The target was a bacterial acyl-CoA thioesterase.

Target sequence: MISYTFSTKVFYKDIDKMGIVYYSRYLEFFEQARTETLNNINLKIKNLEILGFYLPVIKVECTYLKSVRLEDIINIKCRIFSIPKSKLRFDYDVYKNDEKVKVASGFTEHAFLNIKKNKPVKPPTSLLNKIKAYF

Starting nanobody, numbered sequentially along the chain: QVQLQESGGGLVQPGGSLRLSCAASGSIISRYLVGWYRQPPGKQREWVATILPSGTLVYADSVKGRFAISRDNAKNTVYLQMNDLKPEDTAVYYCNALRGLRHSWGQGTQVTVSS

Structure prediction before any mutation:
């Protein structure tokens, strides 16, 4: 299993007129968390792109449990539970108050796309070898 | 869904330059993977260059050093600067925008390089 926790502070750009985090901002928090998760296993997204592979999001789910407000510090635990066969799945749990209060959860699923062919492909062997090291 | 319109094609001498434009409407182009493709006469469509949402640029070997892809977010437009054009660059050029697995294609613009 791969796991990494990304932490950030909520700013004005993240909140709506009711003073709470606007629902779509959680998807951007997920993106930051998965990017850092991949960096932590030496699987930088930019390097994959230079090698001709792209990871488009093809499905997303977010469940909103509790409000988050300006200057709250949130922790996004990002996990990969399985070696990808055709898609890469990230699971997210979002907390506040030093991981004491769960505020949201969700997942993203990503296809592997060959940029040159502009078509979905099986996971690159180099990516699989890096992920397999944690299982 | 994003709509794309190419422009800037034409007739040019070998060694000349053209700049193609892919103007986007209906959505913000910087959110898409945008590629230029070309279809030479009597041949299959082939990939030329791609700009990713991250700003990463990727080129086919045949155009590296001669072509440059770029994006102007204020104009919602992706460009292909084509320099040192050769007769083999003659083709209809298309732009494609991808988000998720959904593609949008432009109608194409003709580039003709003739001596």
């Amino acid at each position: 299993m791969i796991s990494y926790t990304f932490s950030t502070k909520v700013f004005y750009k993240d909140i709506d007129k009711m003073g709470i985090v606007y629902y779509s901002r959680y998807l951007e928090f997920f993106e930051q968390a998965r990017t850092e998760t991949l960096n932590n296993i030496n699987l930088k997204i930019k390097n994959l792109e230079i090698l001709g592979f792209y990871l488009p999001v093809i499905k997303v789910e977010c469940t909103y449990l509790k409000s988050v407000r300006l200057e709250d510090i949130i922790n996004i635990k990002c996990r990969i539970f399985s070696i990808p066969k055709s898609k890469l799945r990230f699971d997210y749990d979002v907390y506040k108050n030093d991981e004491k209060v769960k505020v949201a959860s969700g997942f993203t699923e990503h296809a592997f796309l060959n940029i040159k062919k502009n078509k979905p492909v099986k996971p690159p062997t180099s990516l699989l070898n890096k992920i397999k090291a944690y299982f | 869904q994003v709509q794309l319109q190419e422009s800037g094609g034409g007739l040019v001498q070998p060694g000349g330059s053209l700049r193609l434009s892919c103007a986007a409407s209906g959505s913000i182009i910087s959110r898409y993977l945008v590629g230029w493709y070309r279809q030479p006469p009597g041949k299959q469509r082939e990939w030329v260059a791609t700009i990713l949402p991250s700003g990463t640029l990727v080129y086919a070997d045949s155009v590296k050093g001669r072509f440059a892809i770029s994006r102007d977010n204020a104009k919602n437009t992706v460009y292909l600067q084509m320099n040192d054009l050769k007769p083999e660059d003659t083709a209809v050029y298309y732009c494609n925008a991808l988000r998720g697995l959904r593609h949008s294609w432009g109608q194409g613009t003709q580039v003709t390089v003739s001596s």

All structures described here, and every gain, loss or lack of change in binding, were computed rather than measured.

## Variant 1: P53K and L101V

In the starting binder, Pro53 of CDR2 rested against the target's Tyr54, and Leu101 of CDR3 against the target's Ile58, Ala111 and Pro120. With P53K and L101V in place, the binder appeared to greatly underperform the parent sequence. No reliable binding pose emerged. Valine may have been too short for its hydrophobic patch, or losing proline may have loosened CDR2.

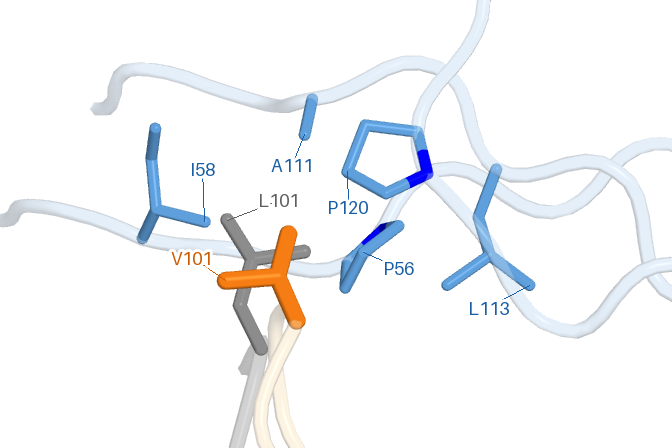
L101V, overlaid on the parent's pose near target Pro56, Ile58, Ala111, Leu113 and Pro120, with the old side chain gray, the new one orange and the target's residues blue. Here and below, any dashes link polar atoms that lie close in one sampled model; the text goes by what most predictions agree on, which may be fewer bonds.

## Variant 2: T50M and L52S

In CDR2, Thr50 touched the target's Ile115, while Leu52 lay against the target's Glu49, Tyr54 and Ile115. Our model suggested that T50M with L52S hindered recognition of the target. Met50 still reached Ile115, but Ser52 only hydrogen-bonded to Glu49. Binder Tyr37 and Asn96 also lost their hydrogen bonds to target Asn118, and binder Leu101 left target Pro120. A polar contact was probably poor compensation for the leucine's packing.

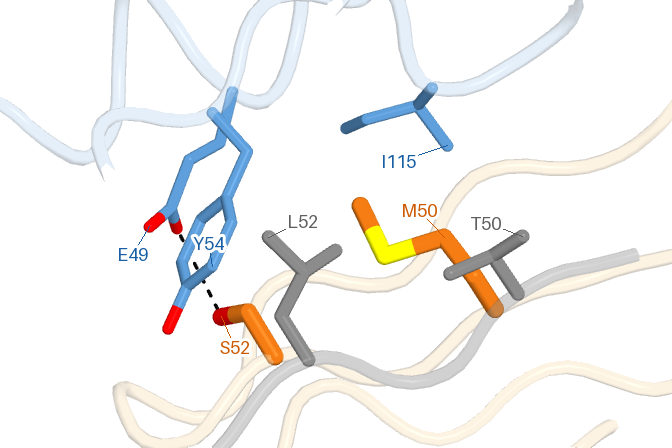
L52S and T50M with target Glu49, Tyr54 and Ile115.

## Variant 3: L33F and S54Q

The binder's Leu33, in CDR1, contacted target Tyr54, and its Ser54, in CDR2, hydrogen-bonded to target Glu49. Together, L33F and S54Q made predicted binding much weaker. The complex could not be modelled with confidence. Both side chains grew, so crowding at either site was plausible.

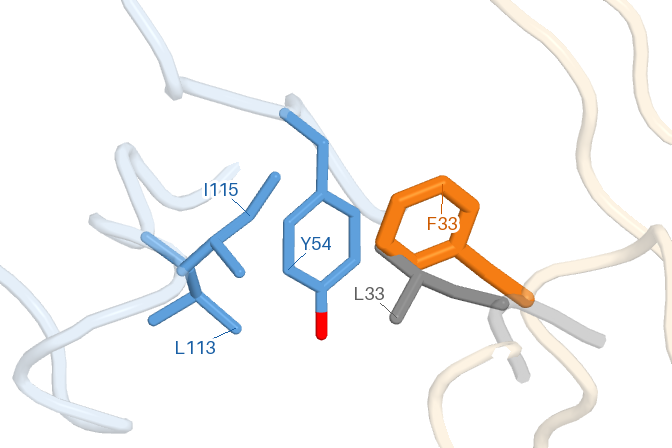
L33F with target Tyr54, Leu113 and Ile115.

## Variant 4: L98A and L101E

Within CDR3, Leu98 leaned on target Leu113, and Leu101 on target Ile58, Ala111 and Pro120. With L98A and L101E, the modelled hold of the binder on the target loosened sharply. No dependable pose was found. Alanine removed hydrophobic surface and glutamate brought charge to a nonpolar patch, and either could have been responsible.

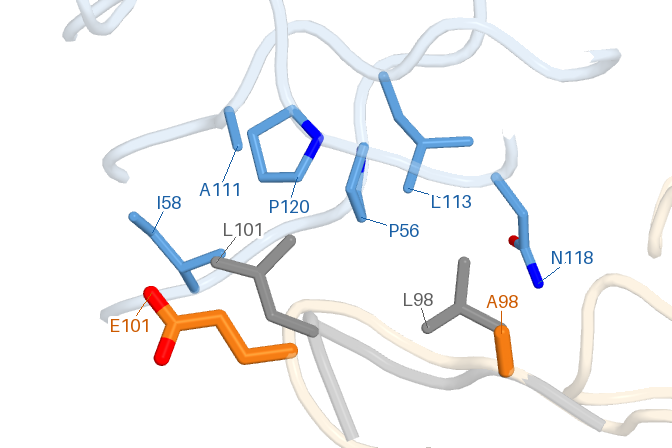
L101E and L98A, overlaid on the parent's pose near target Pro56, Ile58, Ala111, Leu113, Asn118 and Pro120.

## Variant 5: H103N

His103 of CDR3 lay against the target's Asn118 and hydrogen-bonded to it. As a result of H103N, predicted affinity toward the target was gained, and this variant became the parent sequence. Asn103 kept the hydrogen bond without the packing, and the binder's framework Tyr37 lost contact with Asn118. A neutral amide can both donate and accept hydrogen bonds, which suits an asparagine partner, but the thinner contacts did not explain the gain.

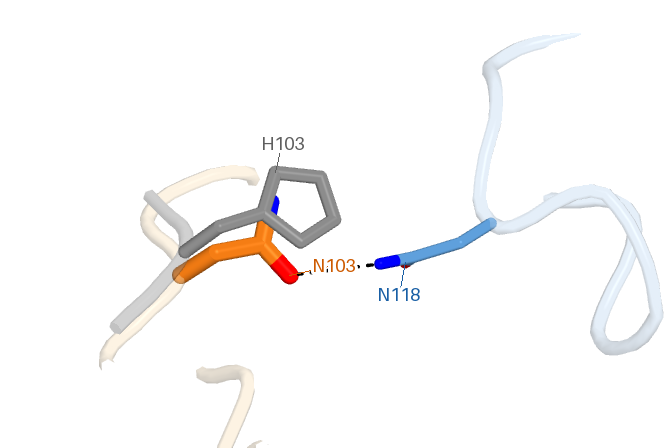
H103N with target Asn118.

## Variant 6: P53I and N103D

The binder's Pro53 met target Tyr54, and its new Asn103 hydrogen-bonded to target Asn118. Under P53I and N103D, computed affinity for the target went down steeply. The model offered no trustworthy pose. Aspartate resembles asparagine in shape but is charged and lacks a side-chain donor, which may have mattered, as may the loss of proline's backbone constraint.

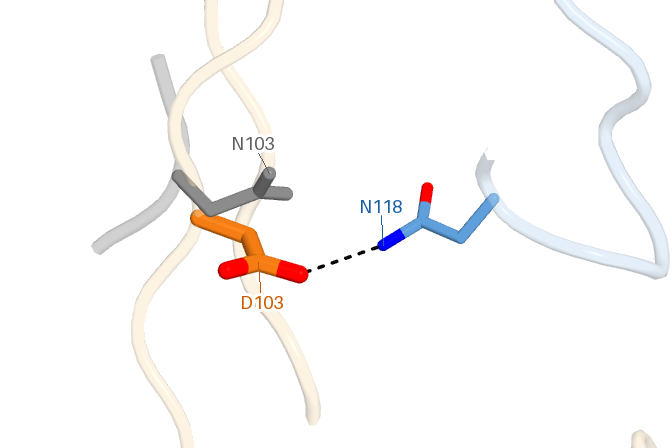
N103D with target Asn118.

## Variant 7: L33V

Leu33 was the CDR1 residue that bore on the target's Tyr54. With L33V in place, the binder appeared to underperform the parent sequence in the model. Val33 still touched Tyr54, but binder Leu101 drew away from target Ala111. Valine, a carbon smaller, probably filled the space less completely and may have let the binder shift.

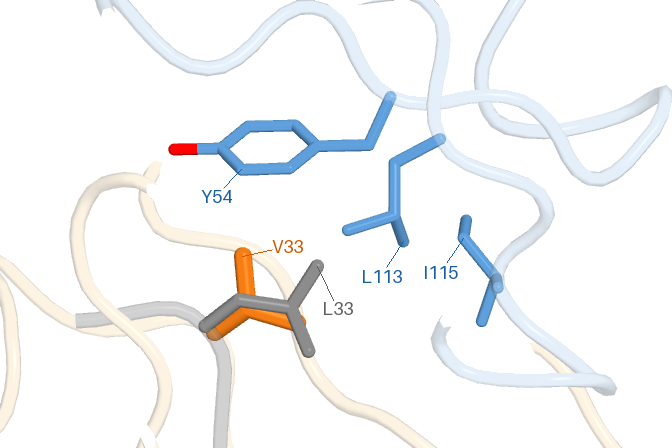
L33V with target Tyr54, Leu113 and Ile115.

## Variant 8: S54R and T56E

Ser54 and Thr56 of CDR2 each hydrogen-bonded to the target's Glu49, with Thr56 also packed against it. Our model suggested that S54R with T56E hindered recognition. Arg54 formed a salt bridge with target Glu31 and touched target Ile45, while Glu56 settled against target Lys46. Neither engaged Glu49, so the new contacts seemingly failed to replace small hydroxyl donors at that carboxylate.

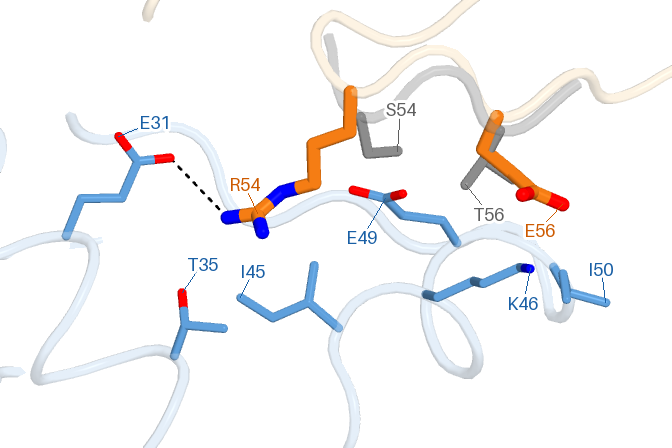
T56E and S54R with target Glu31, Thr35, Ile45, Lys46, Glu49 and Ile50.

## Variant 9: P53Y and T56N

In CDR2, Pro53 adjoined target Tyr54, and Thr56 supplied packing and a hydrogen bond to target Glu49. P53Y and T56N made predicted binding far weaker. The binder could not be placed with confidence. This had now followed every replacement of Pro53, suggesting that proline helped shape the loop, although a second mutation had always been present.

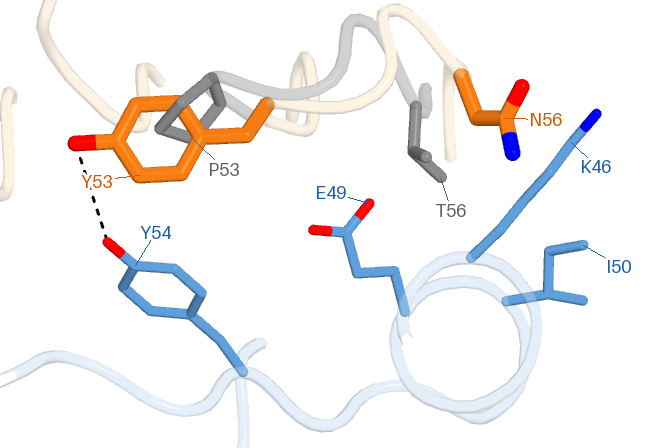
T56N and P53Y with target Lys46, Glu49, Ile50 and Tyr54.

## Variant 10: V34T and N103R

Val34 of CDR1 had no persistent contact with the target, whereas Asn103 of CDR3 hydrogen-bonded to target Asn118. With V34T and N103R, the binder's computed hold loosened greatly. Thr34 stayed out of contact, Arg103 lay against Asn118 and bonded to its backbone, and binder Leu101 lost target Ala111. These changes hardly accounted for so large a drop. Arginine's charge may have suited this lysine-rich target loop poorly, or threonine may have disturbed the nanobody's own packing.

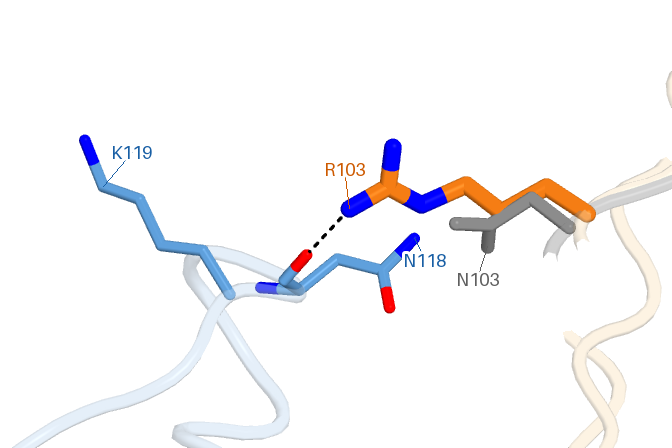
N103R with target Asn118 and Lys119.

## Variant 11: N103Y

The hydrogen bond from binder Asn103 to target Asn118 was next probed by a single mutation. As a result of N103Y, predicted affinity was neither appreciably gained nor lost, and Asn103 was retained. Tyr103 packed against Asn118 and bonded to its backbone, while binder Tyr37 regained its packing and hydrogen bond there. The position evidently had room for a large neutral side chain, but extra contacts brought no clear benefit.

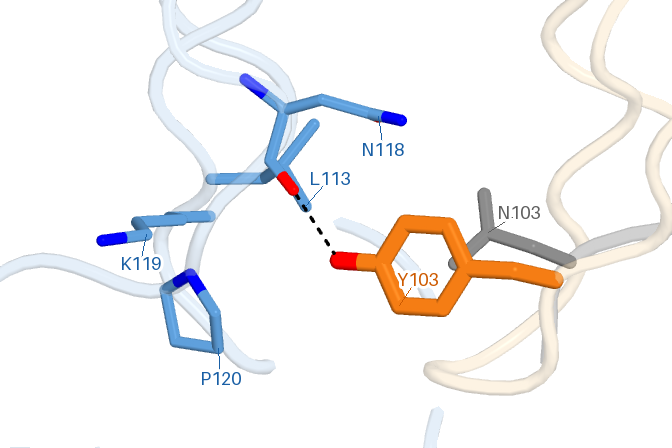
N103Y with target Leu113, Asn118, Lys119 and Pro120.

## Variant 12: L101I

Leu101 of CDR3 occupied the patch formed by the target's Ile58, Ala111 and Pro120. Under L101I, modelled affinity went down sharply. No credible pose remained. Because isoleucine matches leucine in size and is similarly hydrophobic, shape was the likely cause. Like the valine tried earlier, it branches next to the backbone, which may have hampered its reach or strained the loop.

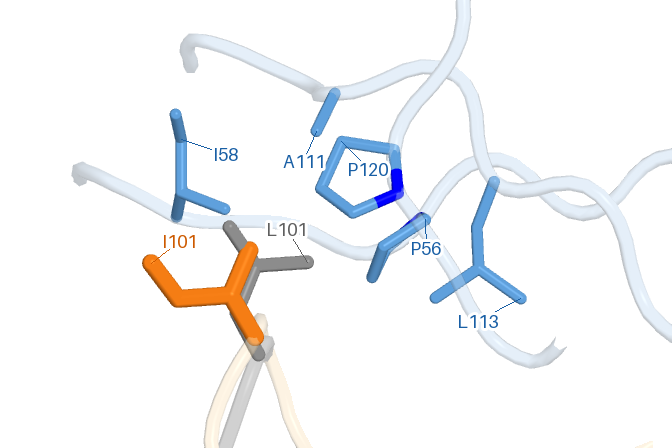
L101I with target Pro56, Ile58, Ala111, Leu113 and Pro120.

## Variant 13: S54N and L98Y

The binder's Ser54 donated a hydrogen bond to target Glu49, and its Leu98 contacted target Leu113. With S54N and L98Y in place, the binder was predicted to fall far short of the parent sequence. Its position on the target was uncertain. Asparagine may have missed serine's bonding geometry, or tyrosine may have been too bulky for the leucine's site.

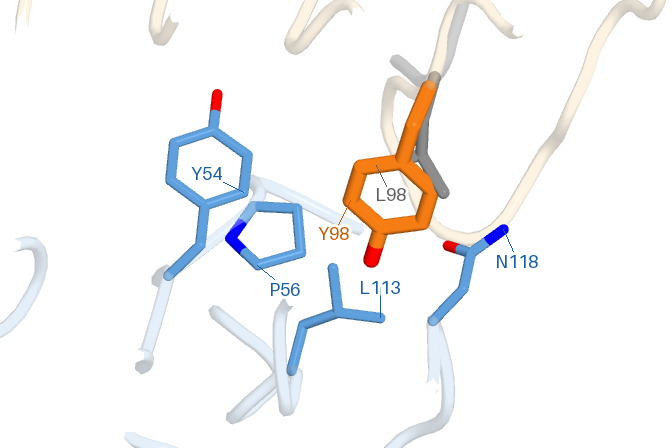
L98Y, overlaid on the parent's pose near target Tyr54, Pro56, Leu113 and Asn118.

## Variant 14: L52F and V58I

In CDR2, Leu52 contacted the target's Glu49, Tyr54 and Ile115, while Val58 only grazed Glu49 and Ile115. Our model suggested that L52F with V58I enhanced recognition, and both were carried forward. Phe52 packed against Glu49 and Ile115, and the binder's Ile58 reached target Ile50. Binder Leu33 gained contact with Ile115, and binder Tyr37 bonded to the Ile115 backbone and touched target Asn118. Meanwhile, binder Pro53 left Tyr54, and binder Leu101 left target Ala111 and Pro120. The larger hydrophobic pair probably reseated the binder more snugly around Ile115, though their contributions could not be separated.

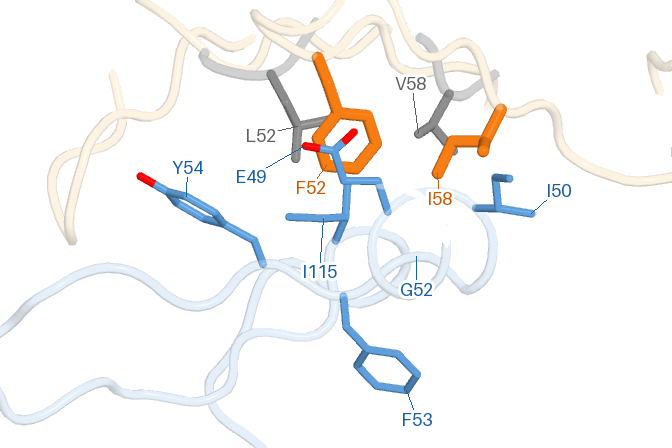
L52F and V58I with target Glu49, Ile50, Gly52, Phe53, Tyr54 and Ile115.

## Variant 15: T56S and G100H

Thr56 of CDR2 touched and hydrogen-bonded to target Glu49, and the backbone of Gly100 in CDR3 bonded to target Tyr54. T56S and G100H made computed binding weaker. Ser56 preserved the Glu49 contacts, but His100 bonded to the backbone of target Val57 instead of Tyr54. In the binder, Phe52 and Pro53 regained Tyr54 and Ile58 reached target Ile115, but Tyr37 left target Asn118 and Leu101 left target Leu113. Losing glycine may have reshaped CDR3, although an effect of serine could not be excluded.

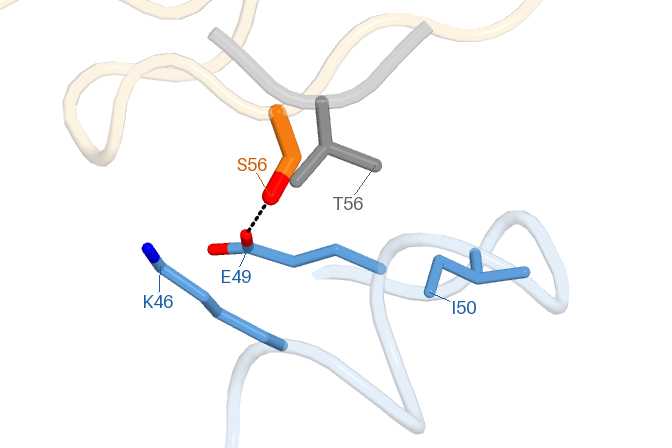
T56S with target Lys46, Glu49 and Ile50.

## Variant 16: L33I and L101M

By this point, Leu33 of CDR1 touched the target's Tyr54 and Ile115, and Leu101 of CDR3 touched the target's Ile58 and Leu113. With L33I and L101M, the binder's predicted hold tightened, giving a new parent sequence. Ile33 kept the same partners, while Met101 added target Pro56 and Ala111. Long, flexible and unbranched, methionine probably filled the patch more fully, although isoleucine may have shared in the gain.

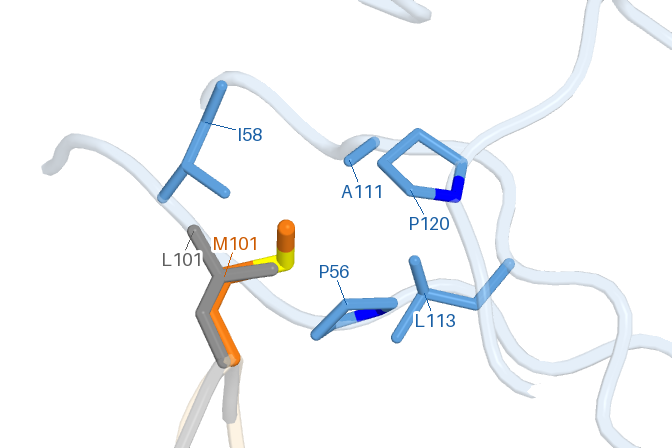
L101M with target Pro56, Ile58, Ala111, Leu113 and Pro120.

## Variant 17: S54M and I58V

In CDR2, Ser54 hydrogen-bonded to target Glu49, and Ile58 rested on target Ile50. As a result of S54M and I58V, some predicted affinity was lost, and the parent sequence stood. Val58 still touched Ile50, but Met54 made no lasting contact. The missing hydroxyl was the likelier cause, though the smaller valine may have contributed.

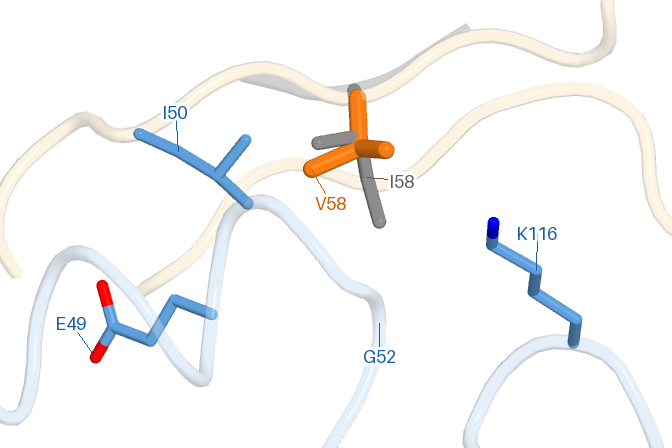
I58V with target Glu49, Ile50, Gly52 and Lys116.

## The resulting design

Variant 16 was the best overall, carrying L33I, L52F, V58I, L101M and H103N. It was predicted to bind far better than the starting nanobody, and its interface was modelled with confidence.

Final sequence: QVQLQESGGGLVQPGGSLRLSCAASGSIISRYIVGWYRQPPGKQREWVATIFPSGTLIYADSVKGRFAISRDNAKNTVYLQMNDLKPEDTAVYYCNALRGMRNSWGQGTQVTVSS

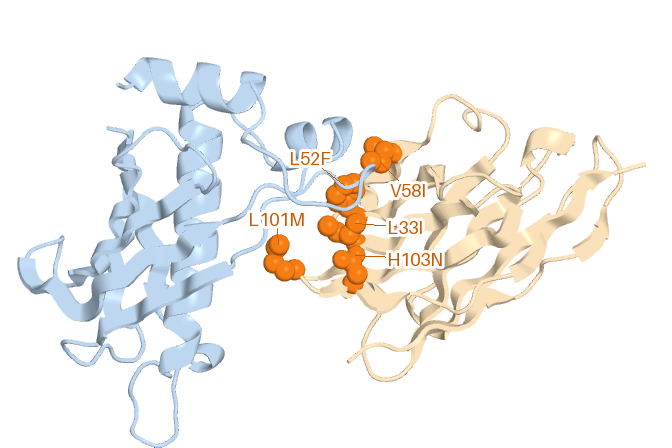
The final complex, with the target pale blue, the binder pale orange and the side chains that differ from the start as orange spheres.

The predictions favored hydrophobic side chains of particular shapes. At binder position 101, methionine or leucine suited the patch around the target's Pro56, Ile58, Ala111 and Leu113. Binder Ile33 and Leu98 covered target Tyr54, binder Ile33, Thr50 and Phe52 gathered around target Ile115, and binder Ile58 met target Ile50. From the framework, Tyr37 bonded to the Ile115 backbone and Trp47 touched target Lys116.

The favored polar contacts were made by uncharged binder groups: the small hydroxyls of Ser54 and Thr56 at target Glu49, the Gly100 backbone at target Tyr54, and asparagine, or equally tyrosine, at position 103 beside target Asn118.

Single mutations argued against isoleucine at binder position 101 and valine at 33. Paired mutations argued, less conclusively, against replacing Pro53, Ser54, Leu98 or Gly100, shrinking residue 52 to serine, and placing charge at 56, 101 or 103. Overall, the predictions favored a close nonpolar fit that left the hydrogen bonds to the target's Glu49, Tyr54 and Asn118 intact.